Client: The target is the LCN-type CS-alpha/beta domain of neurotoxin LmNaTx45.2 from Lychas mucronatus: KNGFALDHYGKPWECNLFNVFGPYCNNQCTENKARKGYCCTFTCYCFDLPDDAKILEIGDSRKNYCD

The starting antibody Fv, numbered sequentially along each chain, is: VH: EVQLVQSGAEVKKPGSSVKVSCKASGGTFSNSYISWVRQAPGQGLEWMGGIFVLFGTPNYAQKFQGRVTITADESTSTAYMELSSLRSEDTAVYYCARRGLGPPEDAKASWGQGTLVTVSS VL: NFMLTQPHSVSESPGKTVTISCTRSSGSITDNDVYWYQQRPGSAPTTVIYRDDERASGVPDRFSGSIDSSSNSASLTISGLKTEDEADYYCQSYDDSLLVFVFGGGTKLTVL

This is the structural model for those sequences.
Amino acid sequence: KNGFALDHYGKPWECNLFNVFGPYCNNQCTENKARKGYCCTFTCYCFDLPDDAKILEIGDSRKNYCD
Amino acid sequence: EVQLVQSGAEVKKPGSSVKVSCKASGGTFSNSYISWVRQAPGQGLEWMGGIFVLFGTPNYAQKFQGRVTITADESTSTAYMELSSLRSEDTAVYYCARRGLGPPEDAKASWGQGTLVTVSS
Amino acid sequence: NFMLTQPHSVSESPGKTVTISCTRSSGSITDNDVYWYQQRPGSAPTTVIYRDDERASGVPDRFSGSIDSSSNSASLTISGLKTEDEADYYCQSYDDSLLVFVFGGGTKLTVL
């Protein structure tokens, strides 16, 4: 499944102007067993997370945009 | 596909300023990083600076700090690069390039056609 | 800030494979995405590879990008070389300590 993965505190990984072009989000996503990820709307969006992964559960237009 | 159309060629005298425009169509202008890159005759590509359109936040190469000003106008989907205190070494083709901040296919760079600026006395 | 070093020129015969290197002078090549641009004479650059190894739309699959952390370099590999591949090729990355983009010096590819 795809989504904004959550850390162990239940917070999404946030990117900023300093790391938007770097590997930060991809690293966070792959460390959480996703295939890859990127900085979307200053929040890390992950592709192909395990089905049991915690993701931000909101009916959010950002998820549709980033996917 | 995002299209970038730049303003026409300019001939300038040393000591003057030039302002080049880059109009975007297609895609989302606000969710863009717009770079300015120049290429002197027979030389490679040289990054000058760019701007995060949504925040209006520019960043500049150290070499051009103090001489270059990069702005964006969301109402016209146009970015601008102004270079002051021109000298003959500034003769170059000036390119804009857009990199989307969204999904992966939006992240590839799209390039404008280039604007020749000639600085001669 | 870091520099990206490319060979000034490379050449190879049609049908063969060429690799263009892009070596980062300080810090790690893996810290920031590497882009590759193609520039044919008299034309604006076009993107061939973005985010290290992603081909831009319309780029043939004989073009590939890779990262080698042990040599601190990125590579553009072109297999099945065609005469239409003759161009200048530039790598680009980002220096997140200075918040600036850095271009390699460019490589002229000749297909003999």
């Amino acid at each position: 499944k795809n989504g904004f993965a959550l850390d162990h505190y239940g917070k999404p990984w946030e990117c900023n102007l300093f790391n938007v072009f770097g590997p930060y989000c991809n690293n966070q996503c792959t460390e959480n067993k996703a295939r890859k990820g990127y900085c979307c709307t200053f929040t890390c969006y992950c592709f192909d997370l395990p089905d049991d992964a915690k993701i931000l559960e909101i009916g959010d237009s950002r998820k549709n945009y980033c996917d | 596909e995002v299209q970038l159309v730049q303003s026409g060629a300019e001939v300038k005298k040393p000591g003057s300023s030039v302002k080049v425009s880059c109009k975007a169509s297609g895609g989302t202008f606000s969710n863009s990083y717009i770079s300015w890159v120049r290429q002197a005759p027979g030389q490679g590509l040289e990054w000058m600076g760019g701007i995060f359109v949504l925040f209006g936040t520019p960043n500049y190469a150290q070499k051009f700090q103090g001489r270059v000003t990069i702005t964006a106008d969301e109402s016209t989907s146009t970015a601008y690069m102004e270079l002051s205190s021109l000298r003959s070494e500034d003769t170059a083709v000036y390119y804009c390039a857009r990199r989307g901040l969204g999904p992966p296919e939006d992240a590839k760079a799209s390039w404008g056609q280039g604007t020749l600026v000639t600085v001669s006395s | 800030n870091f520099m990206l070093t490319q060979p000034h020129s490379v050449s190879e015969s049609p049908g063969k494979t060429v690799t263009i290197s892009c070596t980062r002078s300080s810090g790690s090549i893996t810290d920031n995405d590497v882009y590759w641009y193609q520039q044919r004479p008299g034309s604006a650059p076009t993107t061939v590879i973005y985010r290290d190894d992603e081909r831009a739309s319309g780029v043939p699959d004989r073009f590939s990008g890779s990262i080698d952390s042990s040599s601190n370099s990125a590579s553009l590999t072109i297999s099945g070389l065609k005469t239409e591949d003759e161009a200048d090729y530039y790598c680009q990355s980002y220096d997140d300590s200075l918040l600036v983009f850095v271009f390699g010096g460019g490589t002229k590819l000749t297909v003999l």

Consultant: All structures and binding changes here are computed predictions, not measurements.

Client: The first trial is light Thr30Gly, at a CDR-L1 threonine with no consistent target contact. Does it strengthen binding?

Consultant: No, predicted binding stays about the same, so the starting design remains the current lead. Glycine makes no lasting contact either. CDR-H3 gains hydrogen bonds to target Thr41, Tyr38 and Tyr65, while heavy Pro104 leaves Tyr38, with no apparent net benefit.

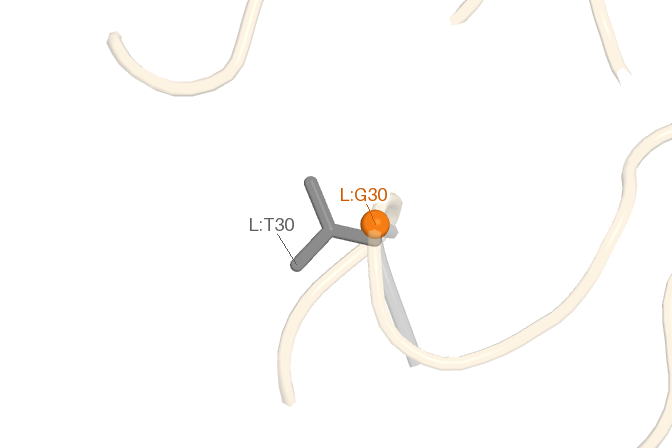
Light Thr30Gly, old binder overlaid on the new pose, with the old side chain gray and the new orange; target residues, blue in close-ups, are too distant to appear. Here and below, any dashes link polar atoms that lie close in one sampled model; a bond that most other predictions lack is treated as absent in the text.

Client: Heavy Phe52 in CDR-H2 rests against target Leu17, Val20 and Phe21. How does Phe52Met fare?

Consultant: It fares better in the prediction and becomes the current lead. Methionine keeps Leu17 and Val20 and trades Phe21 for target Phe42. Heavy Leu54 and Leu101 also reach Phe42, and Leu101 forms a backbone hydrogen bond with target Thr41, though light Glu54 loses its salt bridge to target Lys36. A flexible hydrophobic side chain may help these loops settle together.

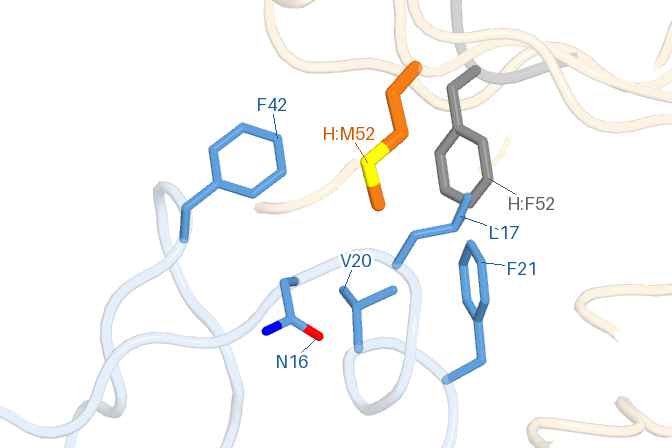
Heavy Phe52Met with target Asn16, Leu17, Val20, Phe21 and Phe42.

Client: Heavy Pro103 in CDR-H3 lies against target Tyr65, and light Thr30 now grazes target Pro23. What's the verdict on heavy Pro103Thr/light Thr30Gly?

Consultant: Unfavorable: much weaker predicted binding. No reliable pose emerges, so there are no new contacts to read. The glycine was harmless earlier, which casts suspicion on losing the rigid proline, but this pair cannot settle that.

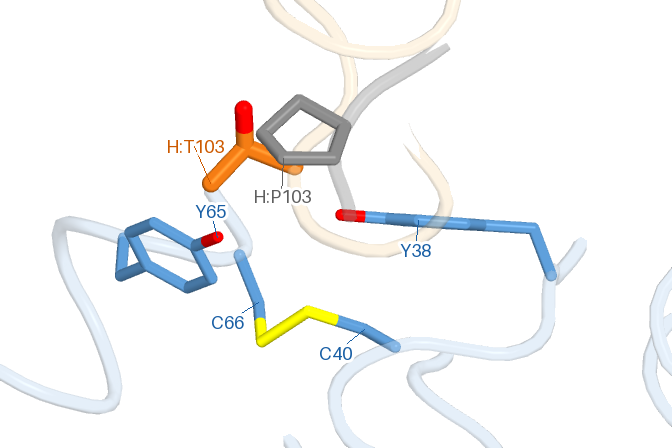
Heavy Pro103Thr with target Tyr38, Cys40, Tyr65 and Cys66.

Client: Heavy Leu54 in CDR-H2 contacts target Phe42. After Leu54Ile, does the antibody bind more or less avidly?

Consultant: Apparently neither; modelled binding looks unchanged, and leucine stays. Isoleucine also meets Phe42, so either aliphatic shape seems to serve.

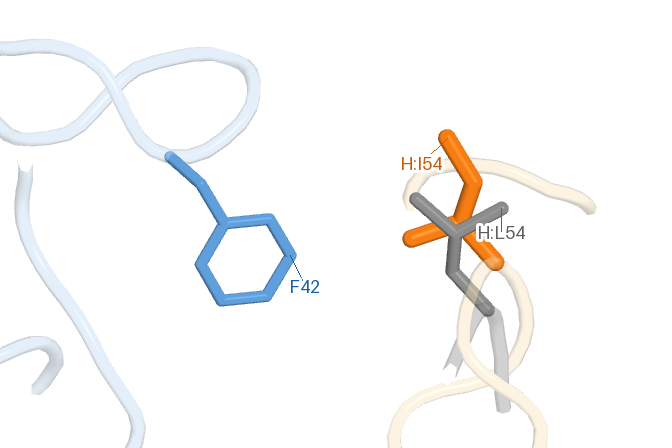
Heavy Leu54Ile with target Phe42.

Client: Heavy Asn31 in CDR-H1 hydrogen-bonds to target Tyr65, and light Asp96 in CDR-L3 brushes target Phe18. What does heavy Asn31Arg/light Asp96Ser do to affinity?

Consultant: Nothing meaningful; predicted affinity holds steady, and the pair is not kept. Arginine lies along target Thr41 and Tyr65, and serine sits closer against Phe18. Heavy Met52 loses target Val20 and heavy Leu54 loses target Phe42, so gains and losses may cancel.

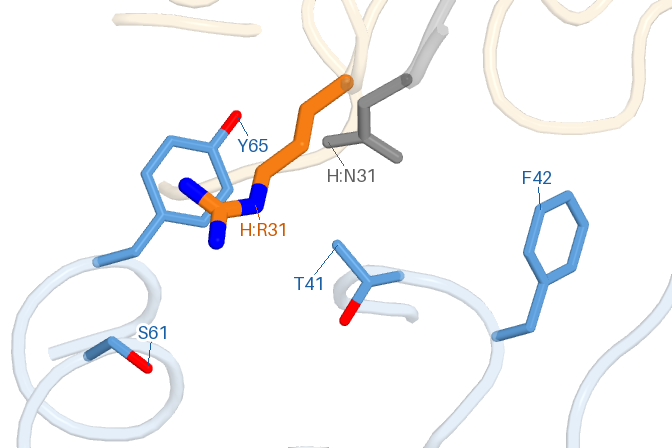
Heavy Asn31Arg with target Thr41, Phe42, Ser61 and Tyr65.

Client: Heavy Arg99 in CDR-H3 only skims target Phe21, as light Thr30 does target Pro23. Does heavy Arg99Phe/light Thr30Val strengthen binding?

Consultant: No, computed binding gets weaker. The new ring does meet Phe21, while valine stays marginal. However, heavy Asn31 loses its hydrogen bond as heavy Thr28 and Ser30 take over target Tyr65, and CDR-H2 gives up contacts with target Leu17 and Phe42. That rearrangement may outweigh the gain, though neither mutation can be blamed alone.

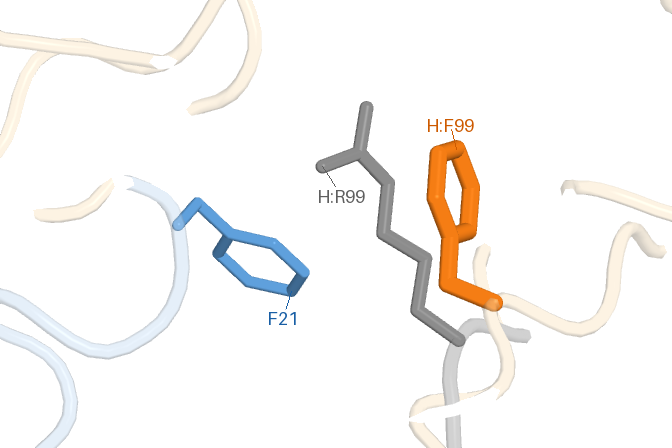
Heavy Arg99Phe with target Phe21.

Client: Heavy Phe55 in CDR-H2 leans on target Phe42, with heavy Arg99 still at the edge of target Phe21. How does heavy Phe55Leu/Arg99Leu compare with the current lead?

Consultant: It is predicted to fare about equally and is not carried forward. Each leucine keeps its predecessor's contact, suggesting that heavy position 55 needs no aromatic ring. Elsewhere, heavy Leu54 reaches target Thr41, while heavy Leu101 loses its backbone bond there.

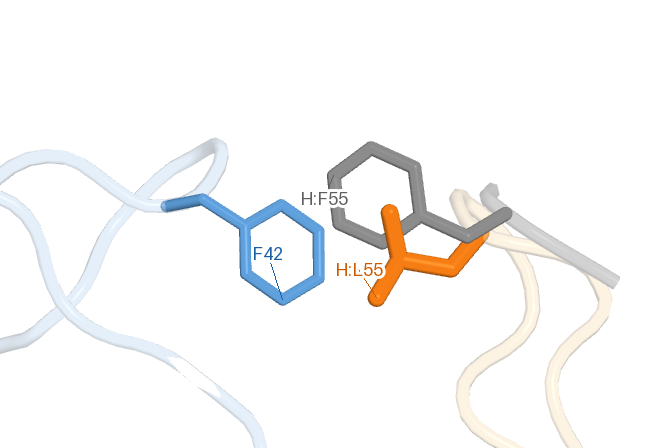
Heavy Phe55Leu with target Phe42, the old binder overlaid on the new pose.

Client: Light Asp33 in CDR-L1 shares a backbone hydrogen bond with target Phe21, and heavy Phe55 still meets target Phe42. What's the verdict on heavy Phe55Leu/light Asp33Tyr?

Consultant: Favorable: stronger predicted binding, making this the current lead. Leucine holds Phe42, and tyrosine keeps the backbone bond while covering target Gly22 and Pro23, where a loop enters a helix. Heavy Met52 loses target Leu17 and Val20. An aromatic ring plausibly suits the glycine and proline surface better than a carboxylate, although the tyrosine is not tested alone.

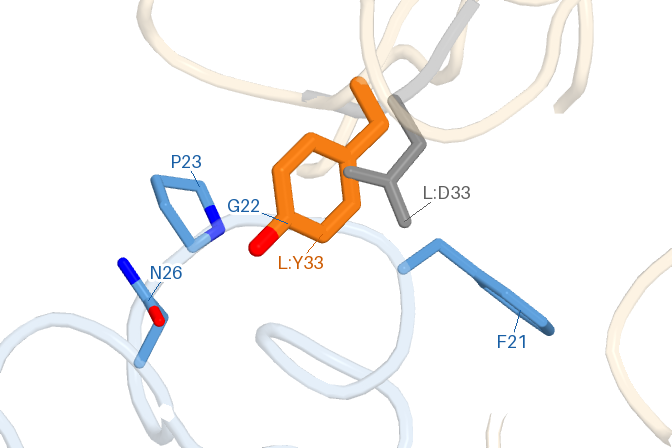
Light Asp33Tyr with target Phe21, Gly22, Pro23 and Asn26.

Client: Light Asp96 makes only glancing contact with target Phe18. After Asp96Leu, is binding more or less avid?

Consultant: Far less avid, the prediction suggests. The complex has no dependable pose, so contacts cannot explain it. Since serine was tolerated in an earlier pair, this loop position may need a small polar residue more than a charge.

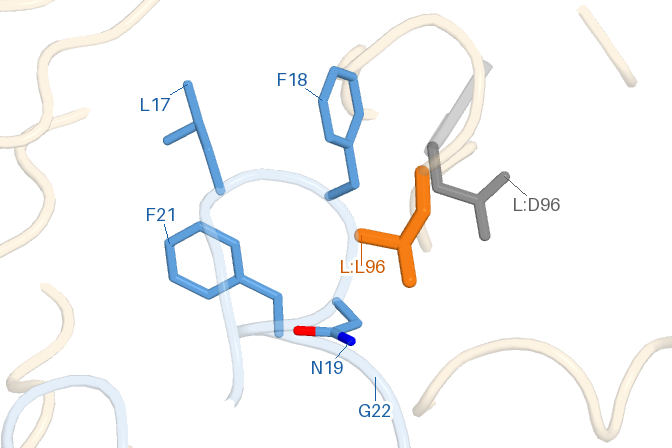
Light Asp96Leu with target Leu17, Phe18, Asn19, Phe21 and Gly22.

Client: Heavy Pro103 now sits against target Tyr65 and Cys66. What does Pro103Thr alone do to affinity?

Consultant: It lowers the expected affinity. Threonine merely grazes target Tyr38, Tyr65, Cys66 and Asp67, and heavy Met52 regaining target Leu17 and Val20 does not compensate. Proline probably supplies both a snug fit and a restrained CDR-H3 backbone.

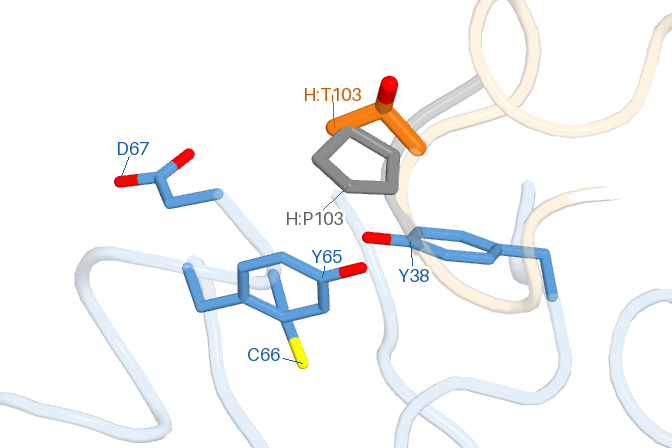
Heavy Pro103Thr with target Tyr38, Tyr65, Cys66 and Asp67.

Client: Light Tyr94 in CDR-L3 contacts target Phe21 and hydrogen-bonds to the backbone of target Leu17, while light Asp96 brushes target Phe18. Does light Tyr94Phe/Asp96Ser strengthen binding?

Consultant: Yes, it strengthens predicted binding, and both mutations join the current lead. Phenylalanine keeps Phe21 without the hydrogen bond, and serine stays at the fringe of Phe18. Light Tyr33 now presses on Phe21 as heavy Met52 leaves it. Less polar surroundings may suit this hydrophobic target loop, but the two contributions cannot be separated.

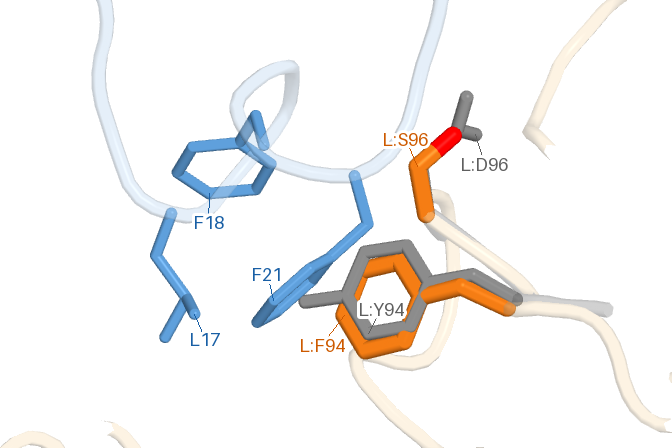
Light Tyr94Phe/Asp96Ser with target Leu17, Phe18 and Phe21.

Client: Heavy Tyr33 in CDR-H1 touches target Phe21, and heavy Pro103 touches target Tyr65. How does heavy Tyr33Val/Pro103Met fare?

Consultant: It fares worse in the model. Valine still reaches Phe21, and methionine meets target Tyr65 and Cys66, but heavy Met52, Leu54 and Leu55 all lose target Phe42. Either mutation might shift the heavy chain off that patch.

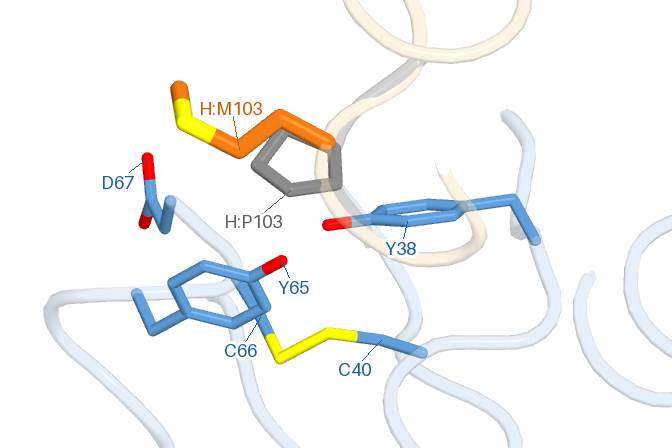
Heavy Pro103Met with target Tyr38, Cys40, Tyr65, Cys66 and Asp67.

Client: Heavy Met52 currently contacts target Leu17 and Phe42. After Met52Phe, does the antibody bind more or less avidly?

Consultant: More avidly, by prediction, and this becomes the current lead. Phenylalanine spans target Leu17, Val20, Phe21 and Phe42, although heavy Leu54 loses Phe42. This reverses the second trial, where the starting ring did not reach Phe42. The intervening mutations, perhaps including the smaller heavy Leu55, may let it sit differently.

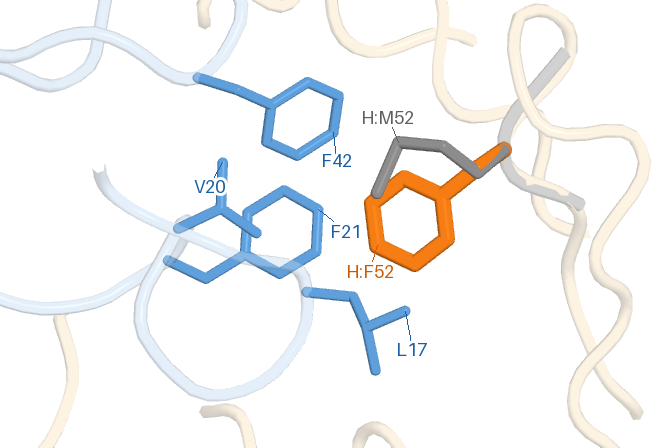
Heavy Met52Phe with target Leu17, Val20, Phe21 and Phe42.

Client: Heavy Arg99 now lies against target Phe21, and heavy Pro103 against target Tyr65. What's the verdict on heavy Arg99Leu/Pro103Ser?

Consultant: Unfavorable: weaker computed binding. Leucine retains Phe21, but serine meets target Cys66 instead of Tyr65. Heavy Asn31 loses its hydrogen bond to Tyr65, and heavy Leu101 leaves target Phe42. This fits the other proline replacements, though the leucine could contribute.

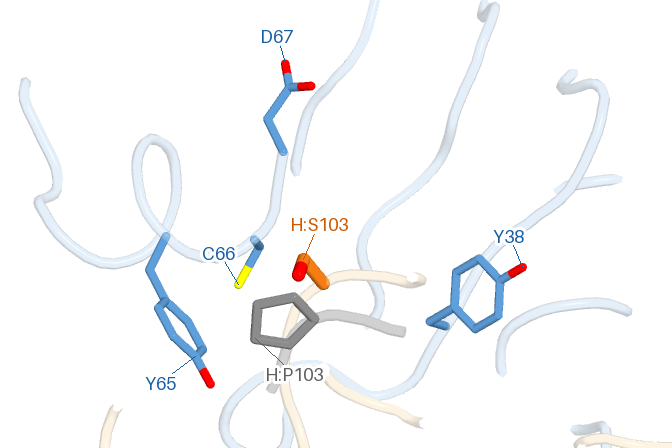
Heavy Pro103Ser with target Tyr38, Tyr65, Cys66 and Asp67.

Client: Light Arg51 in CDR-L2 rests on Tyr38, in a target strand. What does Arg51Val do to affinity?

Consultant: It lowers predicted affinity slightly, so arginine stays. Valine has no persistent target contact and is probably too short to reach the ring. Heavy Leu101 also loses target Phe42, while heavy Pro104 picks up target Phe47.

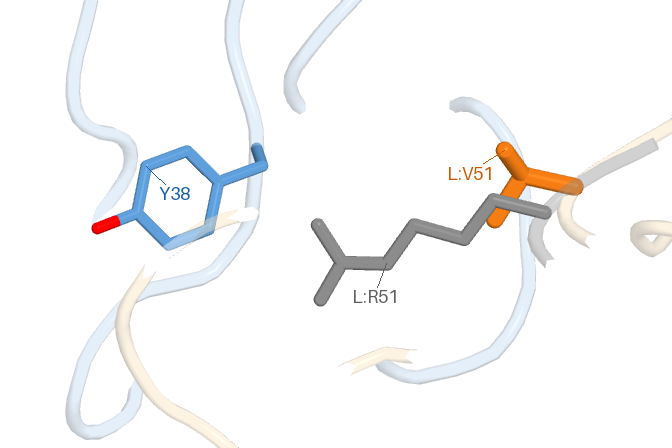
Light Arg51Val with target Tyr38.

Client: Which design ranks best overall?

Consultant: The one carrying heavy Phe55Leu and light Asp33Tyr/Tyr94Phe/Asp96Ser, with heavy Phe52 restored. It is predicted to bind far better than the start, with moderate confidence in its interface.

Its sequence is: VH: EVQLVQSGAEVKKPGSSVKVSCKASGGTFSNSYISWVRQAPGQGLEWMGGIFVLLGTPNYAQKFQGRVTITADESTSTAYMELSSLRSEDTAVYYCARRGLGPPEDAKASWGQGTLVTVSS VL: NFMLTQPHSVSESPGKTVTISCTRSSGSITDNYVYWYQQRPGSAPTTVIYRDDERASGVPDRFSGSIDSSSNSASLTISGLKTEDEADYYCQSFDSSLLVFVFGGGTKLTVL

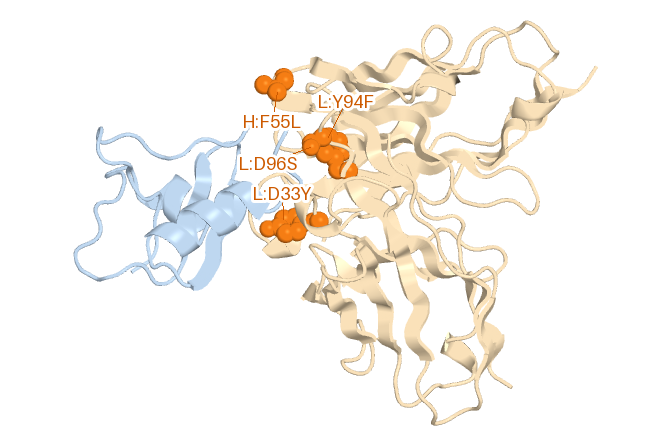
The final complex, target pale blue and binder pale orange, with side chains that differ from the start as orange spheres.

Client: What does this target want from a binder?

Consultant: The predictions favor a largely aromatic enclosure for target Phe21, built from heavy Tyr33, Phe52, Arg99 and Leu101 and light Tyr33, Phe94 and Phe101. Light Tyr33 also covers target Gly22 and Pro23, and light Leu99 covers target Leu17 and Phe18. Target Phe42 takes hydrophobic side chains at heavy 52, 55 and 101, with the better choice at 52 depending on the rest of the design.

They also favor proline at heavy 103 against target Tyr65, a long side chain such as light Arg51 at target Tyr38, and a small polar residue at light 96. Hydrogen bonds from heavy Asn31 and the backbones of heavy Leu101 and light Tyr33 complete the site. They argue against replacing heavy Pro103, placing leucine at light 96 or shortening light Arg51, and, less certainly because these come only in pairs, against valine at heavy 33 or phenylalanine at heavy 99.